Side-chain edits in a nanobody against Mini-ribonuclease 3

Target, Mini-ribonuclease 3 from Erysipelotrichales: MRPELINASVLAYLGDSIFEVLVRDYLVKESGFVKPNDLQREAVKYVSASSHAAFMHDMLDEEFFSADEVGTYKRGRNTKGSKNESLDHMHSTGFEAVIGTLYLEENFDRIKVIFERYKQYINNK

Starting nanobody (VHH): EVQLVESGGGLVQPGGSLRLSCAASGRTWIILSLAWYRQAPGKGRELVAGINFLGDTEYADSVKGRFTISRDNAKNTLYLQMNSLRPEDTAVYYCVAGMLKPVGTLSVAEEDMDYWGQGTLVTVSS

In silico complex, binder last:
């Protein structure tokens, strides 16, 4: 697939799904929680727009992302969303577009690197 | 919308080796996990080995150290290298895939597998 030819909101749609699967798998395997409601509440810490936005802000400051990834993030962040869309949601769409793009490129090693850093980030508050 | 085709089965002596292949076609980008299952005569299906799209693997205890699962994403092909084969490894081997879906997981449990190949027979005997 050629992600540069795909609408960034579609890339974010895919990335949202992929990222949620990663979070759910991690929590089921590693969190110690066994009840569905507890797992669901814990997942919110990882999949919320505010968490995505905070991660992106700090990782951009650290130059964690490549130039191509930053370009993809900006495409996603700048998509036309719903009216009154929060800044957090805009940044979250950008993050999700990066994940969706890497998935279509089959760059699974990079997705793994990003997810490991993300888990570290969320768990260190 | 995903097709899985196994090959590489056959007759081998105890201690021998075989490499199974599984070619995936169709909407392969929806595949999150791949696995090999086997079914011996008169027995249920059992997991042999699984791999998710991140490369994390798991193996049945009975095959650890002898079998290696791997995949080639460019060719959309899953492999199972089977070494030090024993008569109890005799079974039909199935390539299976779990896919992206609303309540998706990276699990390779049988109930989470959505597509099944036709199977390839492996016979280990003198």

The site is largely helical, with the target's nonpolar V21 and L22 and aromatic Y103 and F108 alongside charged D25 and K112. The binder reaches it with all three binding loops, CDR1 to CDR3. Numbering runs sequentially along each chain and follows no antibody scheme.

All structures and binding outcomes here are computed, not measured. Each design is built from and compared with the working design, meaning the best so far.

1. F53D replaces a CDR2 phenylalanine that lies against target L22, Y103 and F108. The edit is predicted to weaken binding, and the complex cannot be modelled with confidence. Aspartate probably loses the ring's packing while bringing a charge into a nonpolar patch.

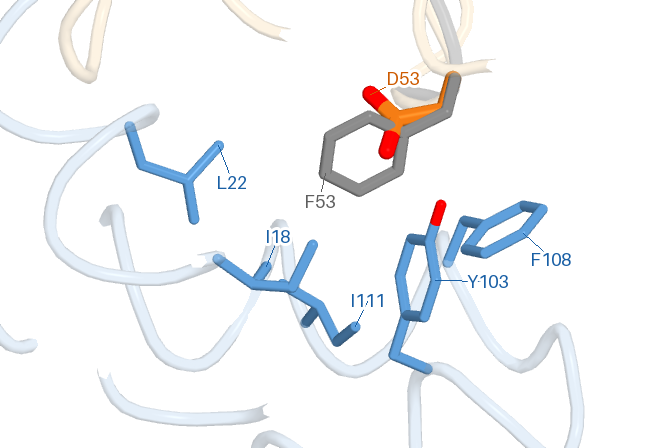
F53D on the earlier design's pose, with the old side chain gray, the new one orange and target I18, L22, Y103, F108 and I111 blue. These views use one predicted model apiece and draw its polar contacts as dashes; only those that persist from model to model count as bonds in the text.

2. I30G+T105V changes CDR1 I30, which grazes target Y103, and CDR3 T105, which grazes target V21. This design is a poorer predicted binder, with no reliable pose. Glycine may loosen its loop, and valine lacks threonine's hydroxyl, but their effects cannot be separated.

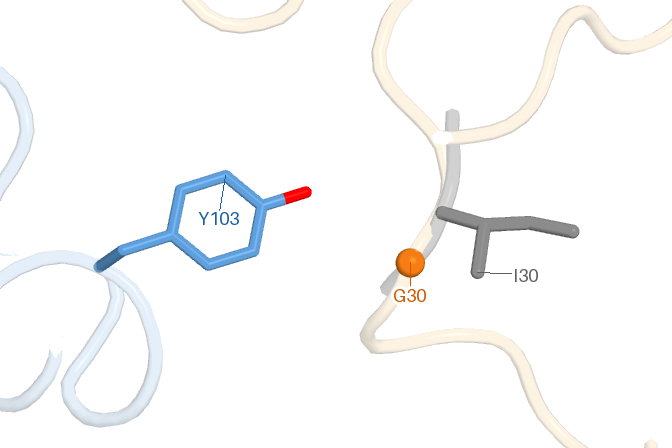
I30G beside target Y103.

3. F53I+L54Q alters neighbours in CDR2, where F53 meets target L22, Y103 and F108, and L54 rests on target L22 and K112. Together they are predicted to weaken binding, leaving the new contacts uncertain. Either the lost ring or the polar glutamine could erode nonpolar packing.

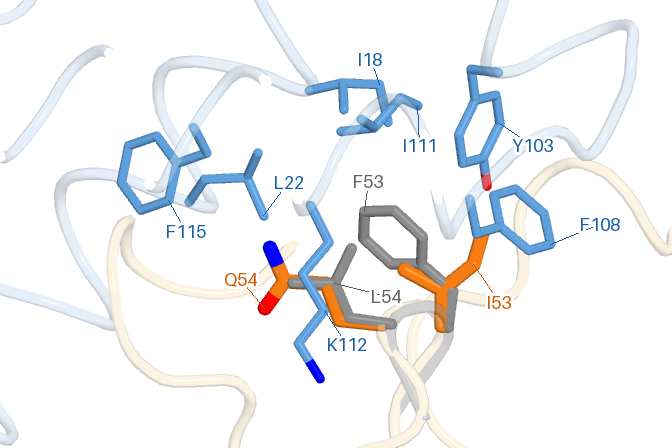
F53I+L54Q on the earlier pose, among target residues including L22, Y103, F108 and K112.

4. D56W puts tryptophan in place of the CDR2 aspartate that forms a salt bridge with target K112. The result is a poorer predicted binder whose placement is unsure. A neutral ring cannot keep the charge pair, which is the likely cost.

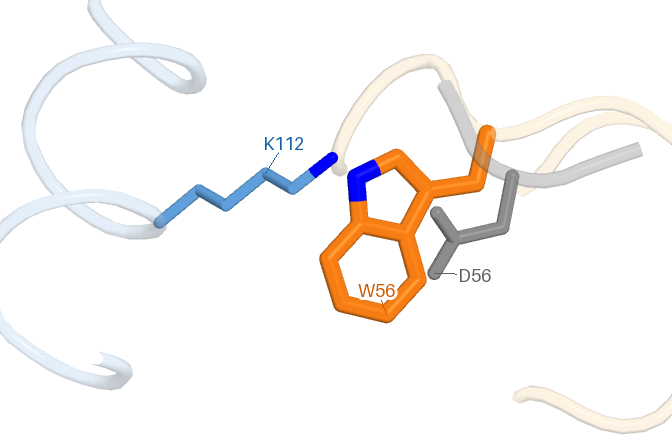
D56W beside target K112.

5. I31W enlarges a CDR1 residue that only brushes target Y103. Predicted binding weakens, and no dependable complex emerges. Tryptophan may be too bulky here, though so slight an original contact explains little.

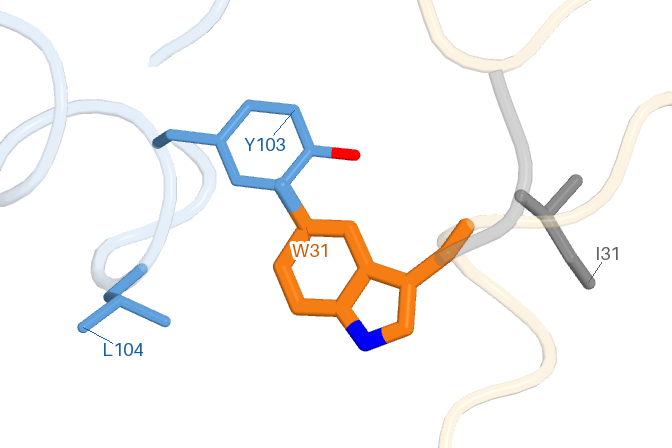
I31W near target Y103 and L104.

6. L32H+L106I changes CDR1 L32, seated on target V21 and Y103, and CDR3 L106, seated on target V21 and D25. The pair makes a poorer predicted binder without a trustworthy pose, so the starting sequence remains the working design. Histidine adds polarity and isoleucine branches nearer the backbone, and either might spoil the fit around target V21.

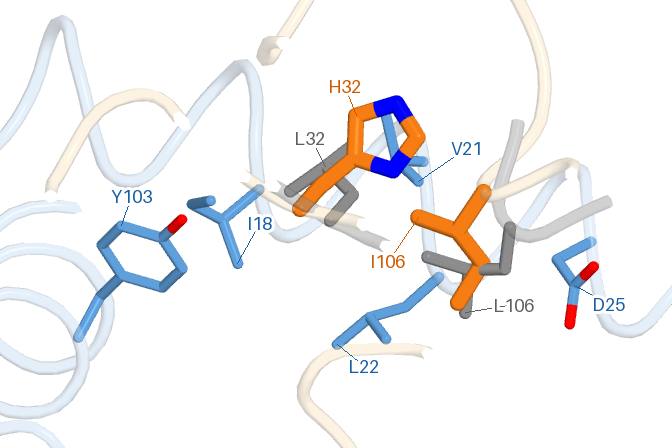
L32H+L106I with target I18, V21, L22, D25 and Y103.

7. W29S+T105G shrinks CDR1 W29, which has a backbone hydrogen bond to target Y103, and CDR3 T105, which lightly touches target V21. This is a better predicted binder and becomes the working design. S29 keeps the hydrogen bond and G105 the faint contact. The large ring seems dispensable, but these unchanged contacts do not explain the gain or show which edit supplies it.

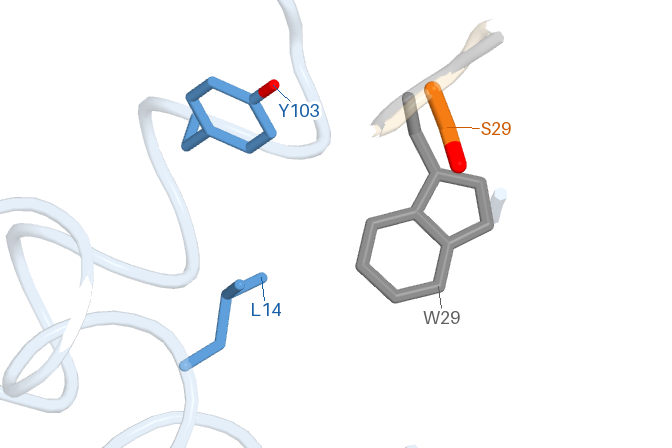
W29S near target L14 and Y103.

8. G105T restores threonine in CDR3, where glycine just reaches target V21. The edit is predicted to strengthen binding and is carried forward. T105 now lies against target R24 and D25, and binder L100 gains contact with target I18, suggesting a better-seated loop. Only W29S now separates the working design from the start, so serine at 29 accounts for the net gain.

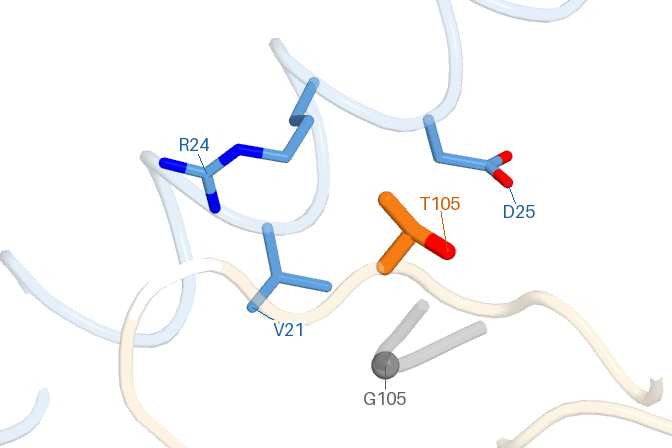
G105T with target V21, R24 and D25.

9. G104M adds a side chain to the CDR3 glycine whose backbone hydrogen-bonds to target R24. The design is a far poorer predicted binder and has no convincing pose. Glycine allows close approaches and unusual backbone angles, either of which this loop may need.

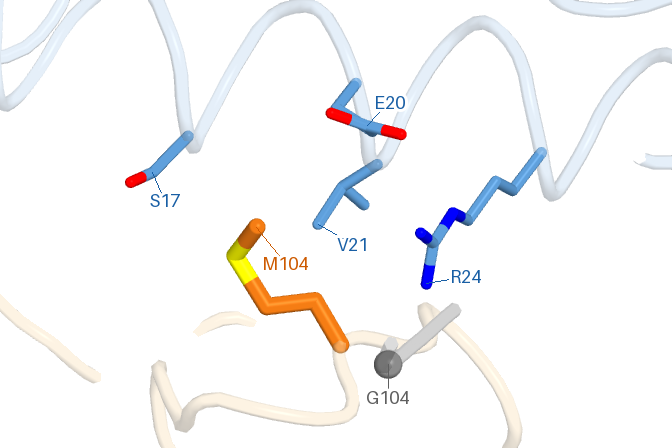
G104M among target S17, E20, V21 and R24.

10. S29D places a charge at the CDR1 position joined to target Y103 by a backbone hydrogen bond. It is predicted to weaken binding, and S29 stays. The bond survives, but binder T105 loses its packing against target R24 and D25. Aspartate may shift how the binder sits, though the local contacts do not show why.

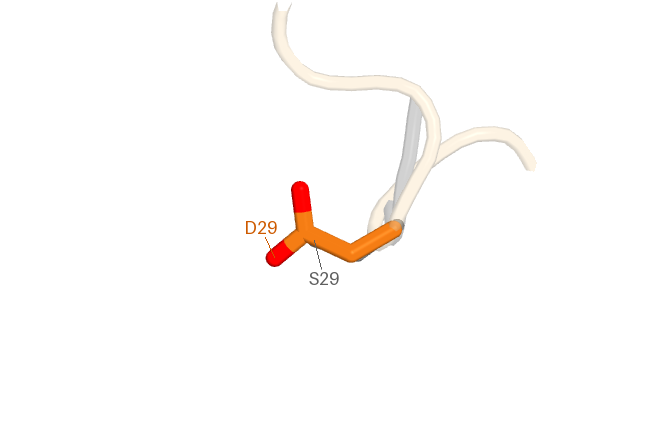
S29D, with no target residue close enough to be drawn.

11. V103Y swaps a CDR3 valine in marginal contact with target R24 for tyrosine. Predicted binding strengthens, and the edit joins W29S in the working design. The binder's new Y103 still only skims R24, while binder L54 regains the packing on target L22 and K112 seen at the start. The benefit may therefore be indirect, through a small adjustment of the whole interface.

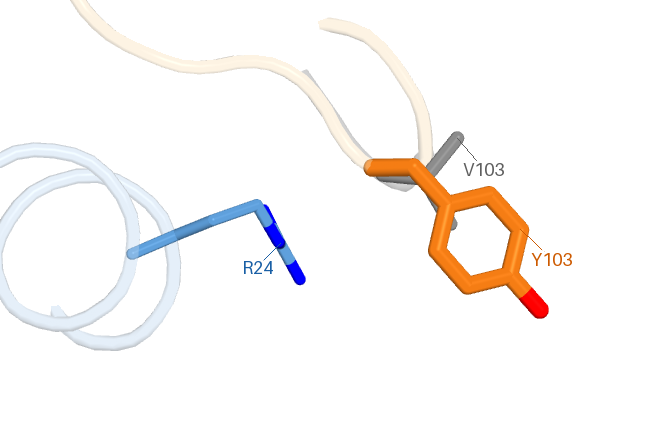
V103Y beside target R24.

12. L32Q+Y103W changes CDR1 L32, which covers target V21 and Y103, and the binder's own Y103, which skims target R24. The combination is predicted to weaken binding greatly, and its contacts cannot be assigned reliably. A polar residue at 32 is a plausible cause, as in design 6, but neither design isolates it.

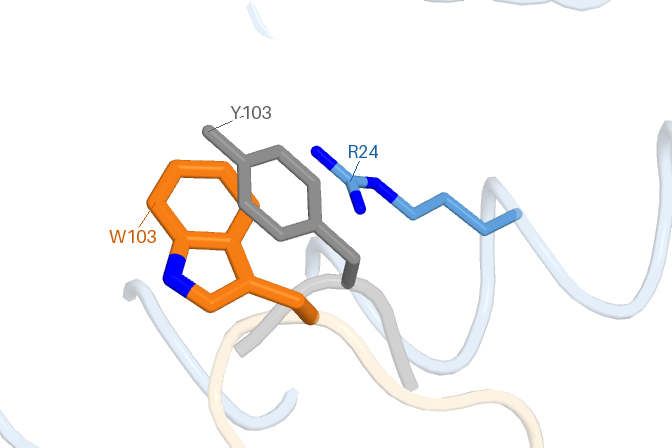
The binder's Y103W beside target R24.

13. I30L exchanges isomers at a CDR1 position that grazes target Y103. Predicted binding is about the same, and the working design keeps I30. Leucine makes the same faint contact, so the branching of this side chain appears to matter little.

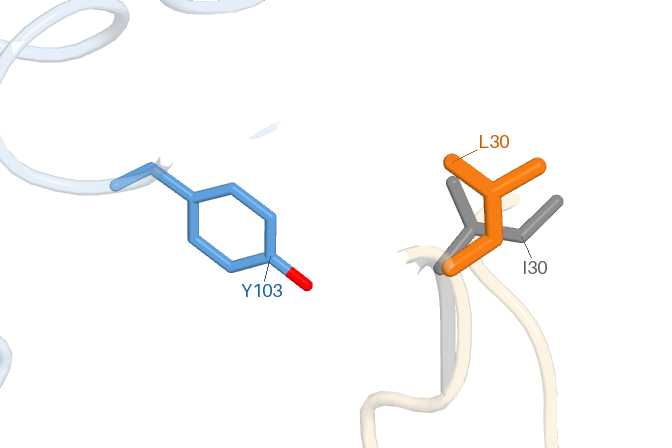
I30L beside target Y103.

14. L100N+T105V alters CDR3, where L100 rests on target S17 and I18, and T105 on target R24 and D25. A much poorer predicted binder results, with its position on the target uncertain. Asparagine brings polarity to nonpolar I18, while valine removes a hydroxyl near charged residues. Either mismatch could contribute.

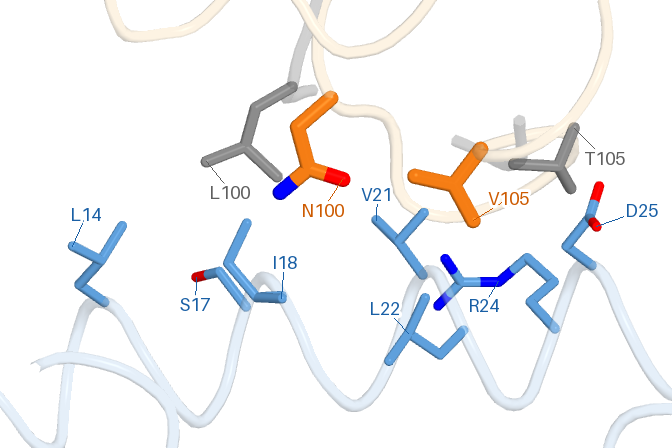
L100N+T105V on the earlier pose, near target residues including S17, I18, R24 and D25.

15. S29A+F53W trims CDR1 S29, with its backbone bond to target Y103, and enlarges the CDR2 ring lying against target L22, Y103 and F108. Predicted binding falls sharply, and no reliable complex is found. Alanine can still make backbone bonds, so crowding by tryptophan seems likelier, though neither edit is tested alone.

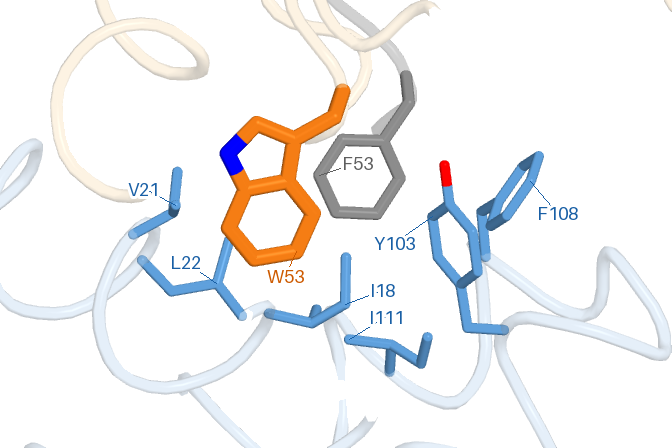
F53W on the earlier pose, among target residues including L22, Y103 and F108.

16. L100N+G104E replaces the CDR3 leucine touching target S17 and I18 and the glycine bonded to target R24. This design is a far poorer predicted binder, again without a dependable pose. Glutamate could in principle pair with arginine, but losing glycine may disrupt the loop, as suspected in design 9. Lost leucine packing may add to the cost.

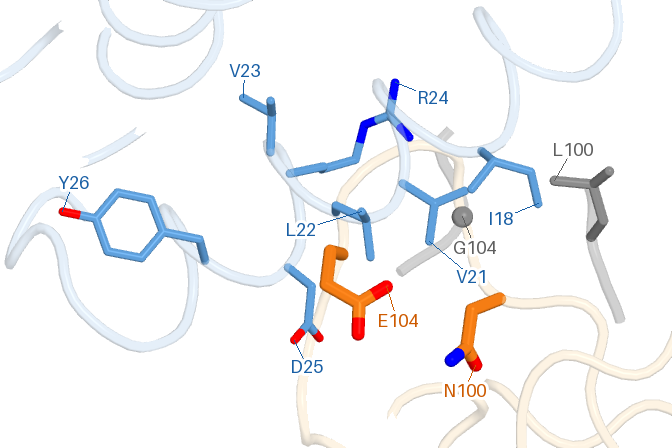
L100N+G104E on the earlier pose, near target residues including I18, V21, R24 and D25.

The best overall is design 11, which differs from the start by W29S+V103Y. It is a far better predicted binder than the start, and its interface is modelled with confidence.

Final sequence: EVQLVESGGGLVQPGGSLRLSCAASGRTSIILSLAWYRQAPGKGRELVAGINFLGDTEYADSVKGRFTISRDNAKNTLYLQMNSLRPEDTAVYYCVAGMLKPYGTLSVAEEDMDYWGQGTLVTVSS

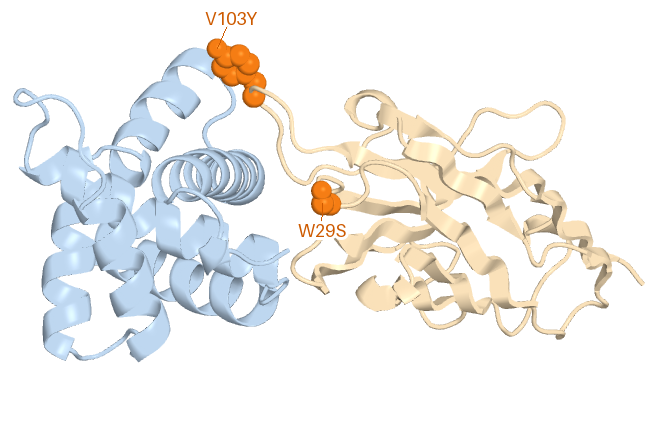
The whole final complex, with the target pale blue, the binder pale orange and the side chains changed by W29S+V103Y as orange spheres.

For this target, the predictions favor a nonpolar core on the binder: phenylalanine at 53 against target L22, Y103 and F108, with leucines at 32, 54, 100 and 106 covering the helical surface around target I18, V21, L22 and I111. Around that core, they favor aspartate at 56 to pair with target K112, glycine at 104 for a backbone bond to target R24, and threonine at 105 against target R24 and D25. Binder L106 adds a backbone bond to D25.

At binder position 29, which bonds through the backbone, small neutral serine is favored over tryptophan or aspartate. At binder position 103, tyrosine is favored over valine despite little direct contact. The predictions argue against aspartate at 53, tryptophan at 31 or 56, and long side chains at 104. They also discourage other substitutes for F53 and polar replacements for the leucines at 32, 54 and 100, although that evidence comes only from paired edits.